# Editing an antibody Fv against Addiction module component

Target, Addiction module component: MSDELVAELEQIQAAYKAAVEAWIVAIKEEEALVSTAPKSIEDIDKWEDAHFREDDARNKVIELKQQYEDGLREKFFNF

Starting Fv (chains H: and L:, each numbered sequentially): VH: QVQLQESGPGLVKPSQTLSLTCSFSGFSSSASLGRLGWIRQPSGKGLEWLAHIGFFGSKDYNPSLKSRLTISKDTSKNQVSLKITSVTAADTAVYFCAHRLAGSHYFDYWGQGTLVTVSS VL: DIQMTQSTSSLSASVGDRVTITCRASQSVLKFLNWYQQKPGKAVKLLIYYTSRLESGVPSRFSGSGSGTDYTLTISSLQQEDFATYFCQQTLDDPTTFGQGTKLEIK

Predicted complex (target, then binder):
Amino acid sequence: MSDELVAELEQIQAAYKAAVEAWIVAIKEEEALVSTAPKSIEDIDKWEDAHFREDDARNKVIELKQQYEDGLREKFFNF
Amino acid sequence: QVQLQESGPGLVKPSQTLSLTCSFSGFSSSASLGRLGWIRQPSGKGLEWLAHIGFFGSKDYNPSLKSRLTISKDTSKNQVSLKITSVTAADTAVYFCAHRLAGSHYFDYWGQGTLVTVSS
Amino acid sequence: DIQMTQSTSSLSASVGDRVTITCRASQSVLKFLNWYQQKPGKAVKLLIYYTSRLESGVPSRFSGSGSGTDYTLTISSLQQEDFATYFCQQTLDDPTTFGQGTKLEIK
């Protein structure tokens, strides 16, 4: 098992953690908008934009998780 | 079929404001919408992302240029606009309008670009 | 900002050749790396996203690989329509940044 693979896994893990933290922020921002009953089309639009930001953050988390799992398979199972 | 078309002034004098417009059409539903943005390419150089605006109005700007940029949209005309204030020769470039689908991190549709020259 | 460098600005090749275009990031981009094709007078076209995923409608002769700071676009058997400029893009960190391009010319 190479030191390079271990260092790469640590980089992915750190990026994954940061992406999850950003995703939690995006979820909270979206939730805050729905907690107040929408009063206008502009309120609905703000909520939709917040959902798109949450979608962007979630997709980055998904990609990093897959990359980390693939790296763990290589490190421990060689496939 | 998604179409994006840039329109710009061609020539702008230094210190003035550069205004660009992107007309868009052919998006099939709100679920395929995402962000429309501006990317520029100075002659012989790489592409530089400037800004994008979400279908519902959220805005993001390149931090290095944010103080000079304003992105906006006019939904009644299917247009997105970008203004760059206090232009210099460094702002001479081909300007592209490009689409980024919600949830993606790549630009799936681009316009053909419009050349803007900043010259006395 | 993460700088993307395409060290080769111009590359000459013949139809049928295997062509490799490289892109280097100033720091690891963890496979958040896309490739685009630009032809004069035409809209830029996405070829590959997330290092190796082929966009719908892109011929299978295009492939991508890489990790960390070093990424490649490969055309396995060059066709006449493949003469163009190719750009990489990182999407790990904001702002997203692009390479300066590699122009592929007919020999």
């Amino acid at each position: 098992m190479s030191d390079e693979l271990v260092a790469e896994l640590e980089q992915i893990q750190a990026a994954y953690k940061a992406a999850v933290e950003a995703w939690i922020v995006a979820i909270k921002e979206e939730e805050a908008l729905v907690s107040t009953a929408p009063k206008s089309i502009e309120d609905i639009d703000k909520w939709e934009d917040a959902h798109f930001r949450e979608d962007d953050a979630r997709n980055k988390v998904i990609e990093l998780k897959q990359q980390y799992e693939d790296g763990l398979r290589e490190k421990f199972f060689n496939f | 079929q998604v179409q994006l078309q840039e329109s710009g002034p061609g020539l702008v004098k230094p210190s003035q404001t550069l205004s660009l417009t992107c007309s868009f059409s052919g998006f099939s539903s709100s679920a395929s919408l995402g962000r429309l943005g501006w990317i520029r390419q100075p002659s012989g150089k790489g592409l530089e992302w400037l800004a994008h605006i979400g279908f519902f109005g959220s805005k993001d700007y390149n931090p290095s240029l944010k103080s000079r940029l304003t992105i906006s949209k006019d939904t009644s005309k299917n247009q997105v606009s970008l203004k760059i204030t206090s232009v210099t020769a460094a702002d001479t470039a081909v300007y592209f309008c490009a689409h980024r689908l919600a949830g993606s991190h790549y630009f799936d549709y681009w316009g053909q670009g419009t050349l803007v020259t900043v010259s006395s | 900002d993460i700088q993307m460098t395409q060290s080769t600005s111009s590359l000459s090749a013949s139809v049928g050749d295997r062509v490799t275009i490289t892109c280097r990031a100033s720091q690891s981009v963890l496979k958040f790396l896309n490739w685009y094709q630009q032809k004069p007078g035409k809209a830029v076209k996405l070829l590959i996203y997330y290092t190796s995923r082929l966009e719908s409608g892109v011929p299978s002769r295009f492939s991508g690989s890489g990790s960390g700071t070093d990424y490649t676009l490969t055309i396995s058997s060059l066709q006449q329509e493949d003469f163009a400029t190719y750009f990489c893009q990182q999407t790990l960190d904001d702002p997203t940044t692009f390479g300066q391009g590699t122009k592929l010319e007919i020999k």

All structures and binding effects here were predicted by computation, not measured.

## H:S58K + H:R100K + L:L30F

In the starting parent, H:S58 lay against target D49, H:R100 formed a salt bridge with target D56, and L:L30 rested on target I12 and L64. The mutant was predicted to bind worse. It had no reliable modelled pose, and no single edit could be blamed.

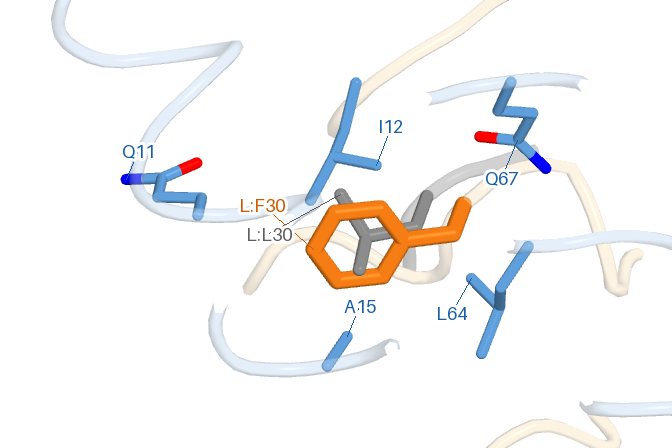
L:L30F near target I12, L64 and Q67, with the old side chain gray, the new one orange and target residues blue. Here and below, any dashes link polar atoms that lie close in one sampled model; the description keeps to bonds found in a majority of the models.

## H:G103F + L:F32L

H:G103 made backbone hydrogen bonds to target D56 and N59, while L:F32 covered target K60, E63 and L64. Together the edits were predicted to be damaging. The pose was uncertain, but phenylalanine may have crowded the glycine site, or leucine covered less of the helix.

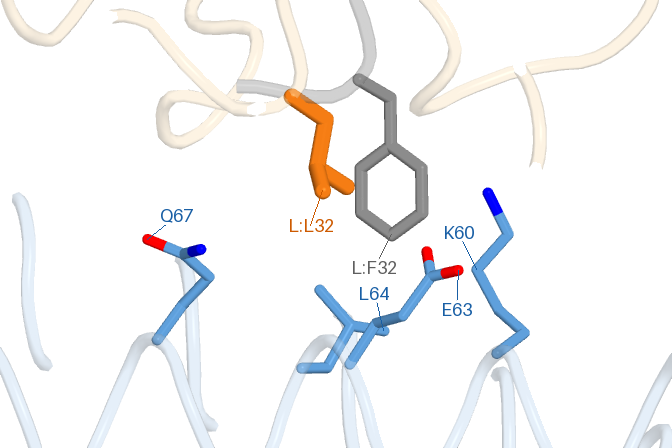
L:F32L beside target K60, E63 and L64.

## H:R100A

This edit removed the arginine that paired with target D56. Predicted binding worsened, and no dependable pose emerged. Alanine has neither the charge nor the reach for a salt bridge, which probably explained the loss.

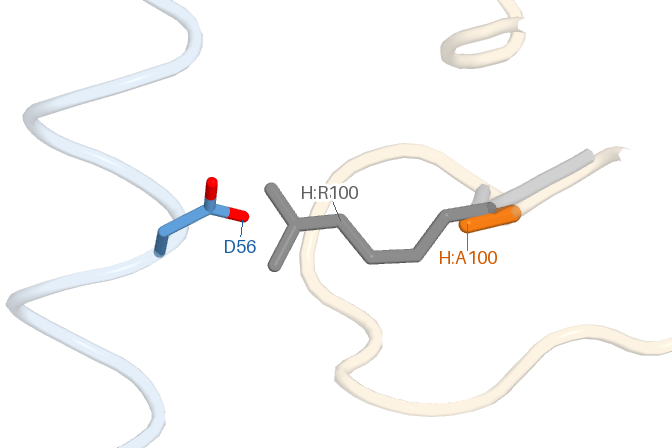
H:R100A with target D56.

## H:G103R

Arginine replaced the glycine whose backbone bonded to target D56 and N59. The edit was predicted to be damaging. Its contacts could not be established, but any attraction to nearby target acids apparently did not make up for losing glycine.

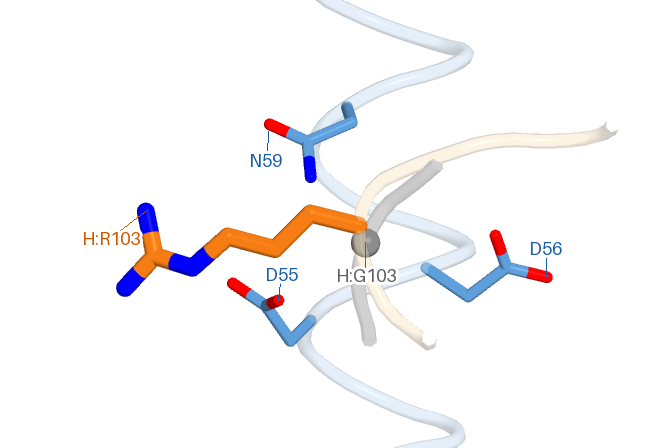
H:G103R near target D55, D56 and N59.

## H:S30L + L:L30S

H:S30 only grazed target F52, whereas L:L30 sat against target I12 and L64 and bonded through its backbone to Q67. Worse binding was predicted. The complex was poorly defined, though serine plausibly left that nonpolar patch uncovered.

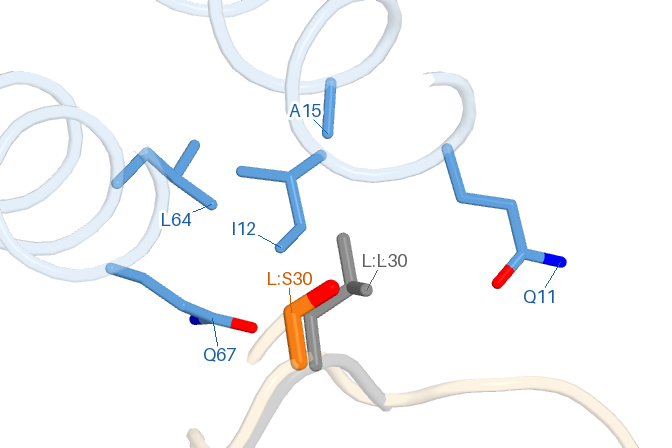
L:L30S overlaid on the parent's pose, near target I12, L64 and Q67.

## H:G103K

Lysine took the place of the glycine bonded to target D56 and N59. This mutant was predicted to bind worse, with no settled pose. As with arginine, the loop may have needed glycine's small size or backbone freedom to approach the helix.

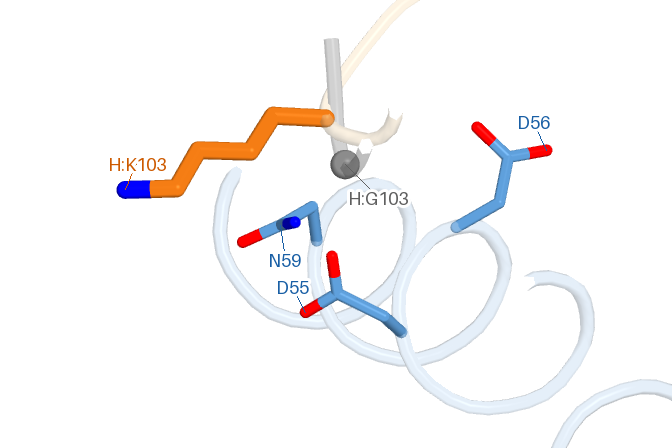
H:G103K beside target D55, D56 and N59.

## H:F56V + H:G103L + L:Y50D

H:F56 lay across target D45, E48, D49 and F52, and H:G103 bonded to D56 and N59. L:Y50 hydrogen-bonded to target Q67 and the backbone of E63. The combination was predicted to be damaging and gave no trustworthy geometry. Losing the glycine, shrinking H:F56 or placing an acid beside target E63 could each have contributed.

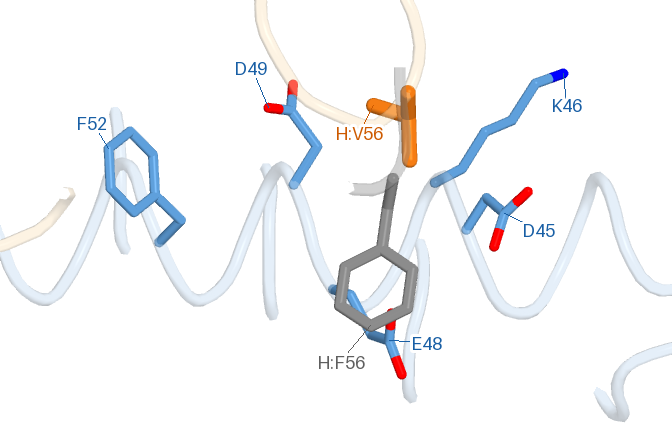
H:F56V among target D45, E48, D49 and F52.

## H:K59Y + H:G103H

These edits replaced a lysine that brushed target R53 and the glycine bonded to target D56 and N59. The prediction was for worse binding, with the pose unresolved. Every mutant lacking H:G103 had fared poorly, making its loss the likelier cause.

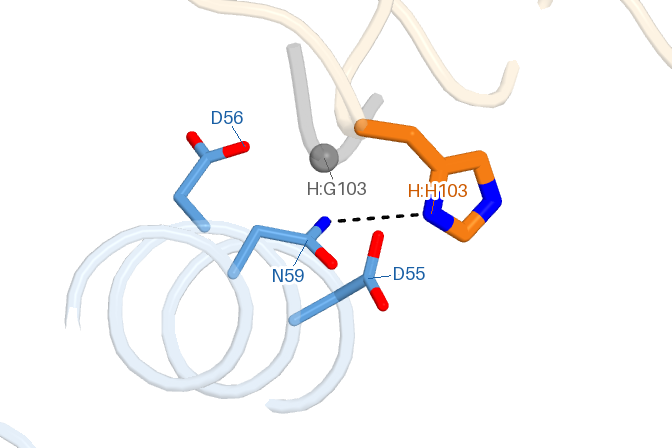
H:G103H near target D55, D56 and N59.

## H:S104N

H:S104, next to that glycine in CDR-H3, made only marginal contact with target D56. Asparagine was predicted to be advantageous, and this mutant became the parent.

H:N104 still hardly reached target D56. Elsewhere, H:R35 gained packing against target F52, and H:S58 lost its backbone bond to D49, with CDR-H2 now bonding to target E48. The benefit may therefore have come indirectly, from a change in how the loops sat.

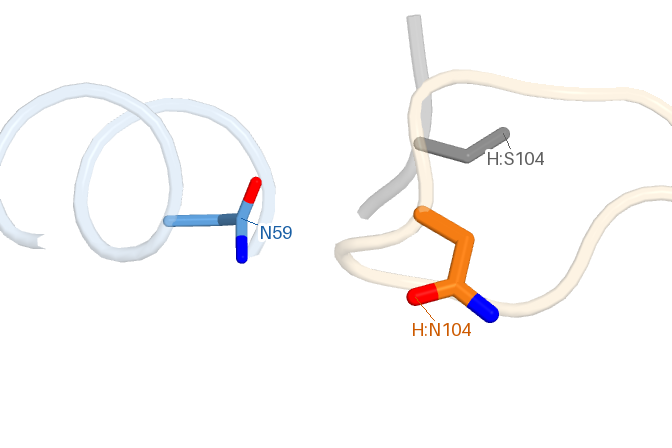
H:S104N with target N59.

## H:S58K + H:A102M + L:Y50K

In the new parent, H:S58 nestled among target D45, E48 and D49, hydrogen-bonding to E48. H:A102 touched target F52 and D55, and L:Y50 leaned on E63. The mutant was predicted to bind far worse. No reliable pose was found, but long side chains may have overfilled the serine and alanine sites, despite the acids nearby.

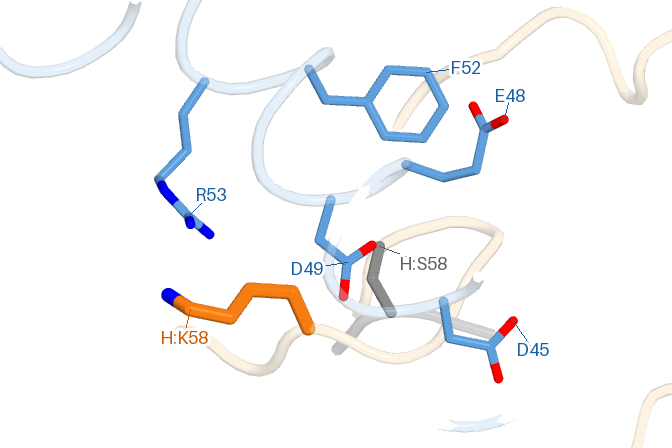
H:S58K among target D45, E48 and D49.

## H:S58R + L:T91D

H:S58 hydrogen-bonded to target E48, while L:T91 only skimmed target K60. This pair was predicted to be damaging, and its placement was uncertain. Both new charges looked complementary to the target, but arginine may have been unable to reproduce serine's short-range bonding.

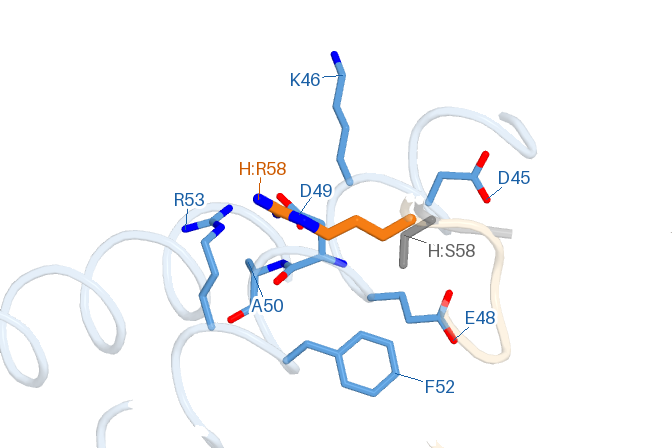
H:S58R superimposed on the parent's pose, near target D45, E48 and D49.

## H:F56L + H:H105F

H:F56 now rested on target I44, W47 and E48. H:H105 contacted target D56 and N59, hydrogen-bonding to the D56 backbone. Better binding was predicted, and both edits were carried forward.

H:L56 kept the same packing partners and the backbone bond to target E48, suggesting that a ring was unnecessary there. H:F105 gave up histidine's hydrogen bond but extended its packing to target K60. Either edit could have improved the fit.

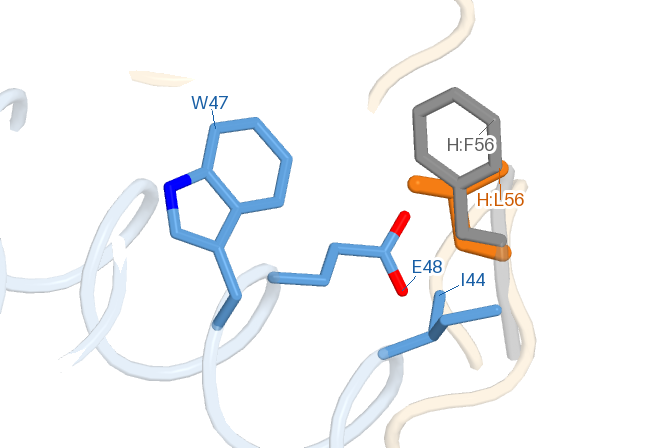
H:F56L against target I44, W47 and E48.

## H:N104R

H:N104 sat at the fringe of target D56. Arginine was predicted to be tolerated, with binding about unchanged, so the parent kept asparagine. H:R104 lightly touched target D56 and N59, while H:G103 lost its backbone bond to N59. This position seemed to offer room for a long side chain but little for it to grip.

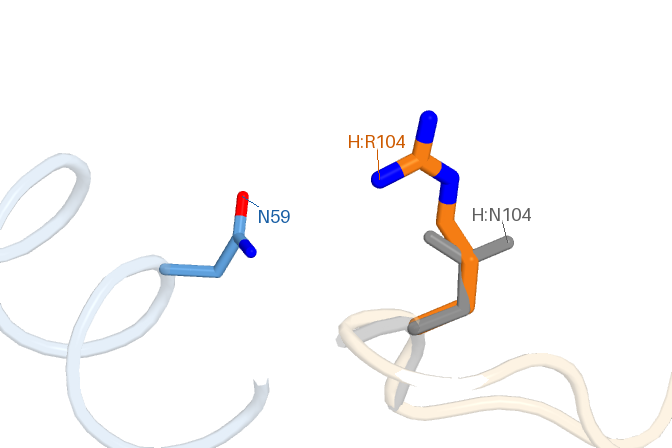
H:N104R with target N59.

## H:S32F + H:F105D + L:T96W

Neither H:S32 nor L:T96 consistently touched the target, while H:F105 lay on target D56, N59 and K60. The set was predicted to be advantageous, and all three edits entered the parent.

None of the new residues made lasting target contact, and L:L30 lost its packing against target L64. The contacts did not explain the gain. Effects on loop shape or chain pairing were possible, but no edit was tested alone.

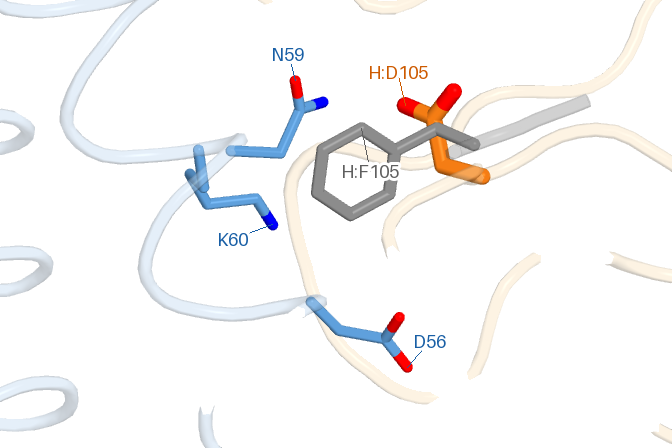
H:F105D near target D56, N59 and K60.

## H:G57D + L:F32K

The backbone of H:G57 bonded to target E48, and L:F32 spanned target K60, E63 and L64. The edits were predicted to be severely damaging, leaving no credible pose. Charge repulsion was a possible cause, since aspartate would approach target E48 and lysine would approach K60 while also giving up the ring's packing.

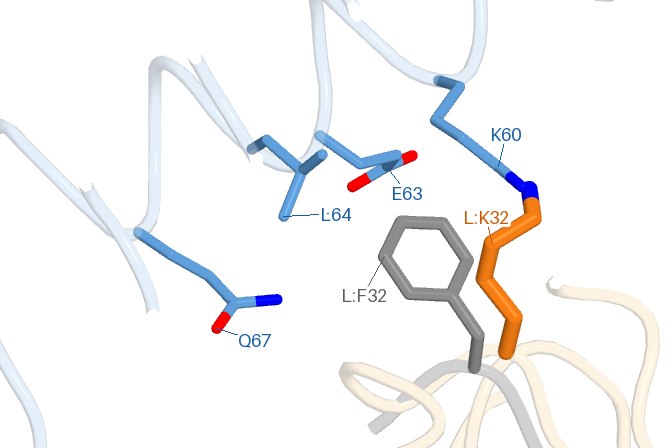
L:F32K laid onto the parent's pose, beside target K60, E63 and L64.

## H:R35Y + L:L30S

H:R35 lay against target F52 and formed a salt bridge with D56. L:L30 contacted target Q11 and I12, with a backbone bond to Q67. Much worse binding was predicted. The new contacts were unclear, but tyrosine could not preserve the salt bridge, and serine probably sacrificed nonpolar packing.

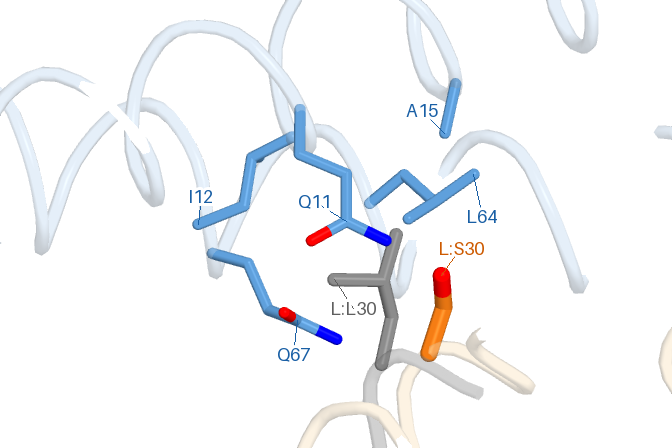
L:L30S placed on the parent's pose, near target Q11, I12 and Q67.

## H:L33Y + H:F55K + H:G57D

H:L33 touched target H51, while H:F55 and H:G57 made backbone hydrogen bonds to target E48. This mutant was predicted to bind far worse.

H:Y33 packed against target E48, H51 and F52 and bonded to the F52 backbone, and H:K55 formed salt bridges with target D45 and E48. However, H:D57 had no stable contact, H:L56 left target I44 and W47 for D45, and H:R35 came near the like charge of target R53. The added interactions apparently could not offset a displaced CDR-H2.

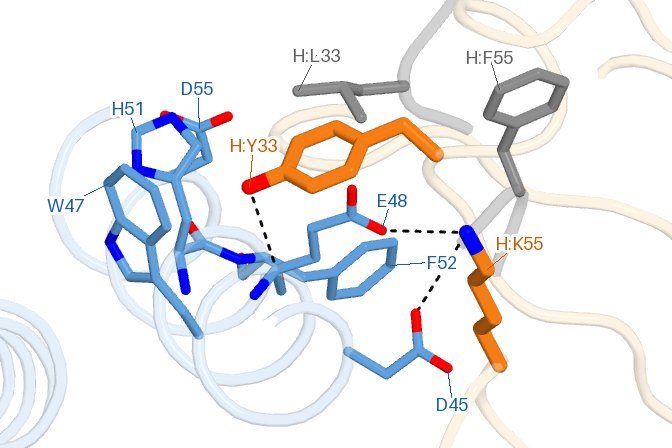
H:L33Y + H:F55K near target D45, E48, H51 and F52.

## H:R35K + H:S58L

H:R35 engaged target F52 and D56, and H:S58 hydrogen-bonded to target E48. The pair was predicted to be strongly damaging, and no clear pose resulted. Lysine kept the charge but may have missed arginine's flat packing surface, while leucine would have brought nonpolar bulk into an acidic patch.

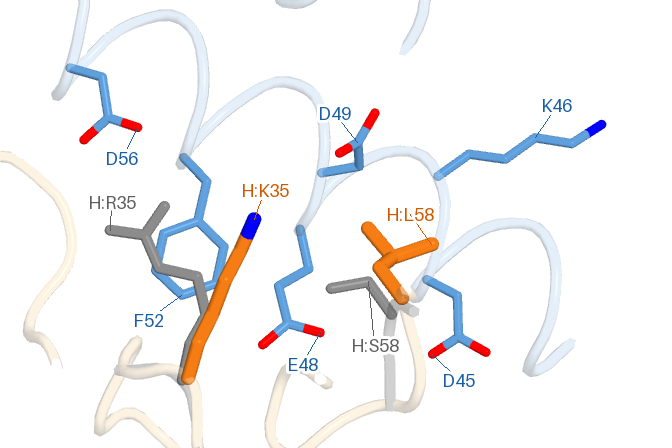
H:R35K + H:S58L with target D45, E48, D49, F52 and D56.

## The final design

The best design carried H:S32F + H:F56L + H:S104N + H:H105D + L:T96W. It was predicted to bind far better than the start, with moderate confidence in the modelled interface.

Final Fv: VH: QVQLQESGPGLVKPSQTLSLTCSFSGFSSSAFLGRLGWIRQPSGKGLEWLAHIGFLGSKDYNPSLKSRLTISKDTSKNQVSLKITSVTAADTAVYFCAHRLAGNDYFDYWGQGTLVTVSS VL: DIQMTQSTSSLSASVGDRVTITCRASQSVLKFLNWYQQKPGKAVKLLIYYTSRLESGVPSRFSGSGSGTDYTLTISSLQQEDFATYFCQQTLDDPWTFGQGTKLEIK

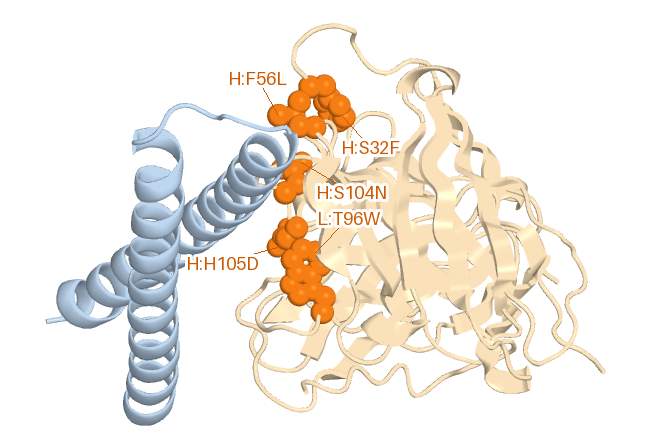
The final complex, with the target pale blue, the binder pale orange and side chains that differ from the start as orange spheres.

## What this target wanted from a binder

The predictions favored arginines at H:35 and H:100 to pair with target D56, and glycine at H:103 to bring the backbone close to D56 and N59. In CDR-H2, they favored a nonpolar residue such as H:L56 against target I44 and W47, with small H:G57 and H:S58 bonding to E48. The preferred light chain kept nonpolar L:L30 on target I12, aromatic L:F32 and L:Y50 along the K60 to Q67 stretch, and backbone bonds from L:T91 and L:L92 to K60. Of these preferences, only H:R100 and H:G103 were isolated by single edits.

The predictions disfavored replacing H:G103, removing the salt bridges to target D56, and combinations that enlarged H:S58 or put an acid at H:57. Adding positive charge near this acidic surface was not enough to help. Predicted gains came from mutants that kept the central contacts while changing residues around them.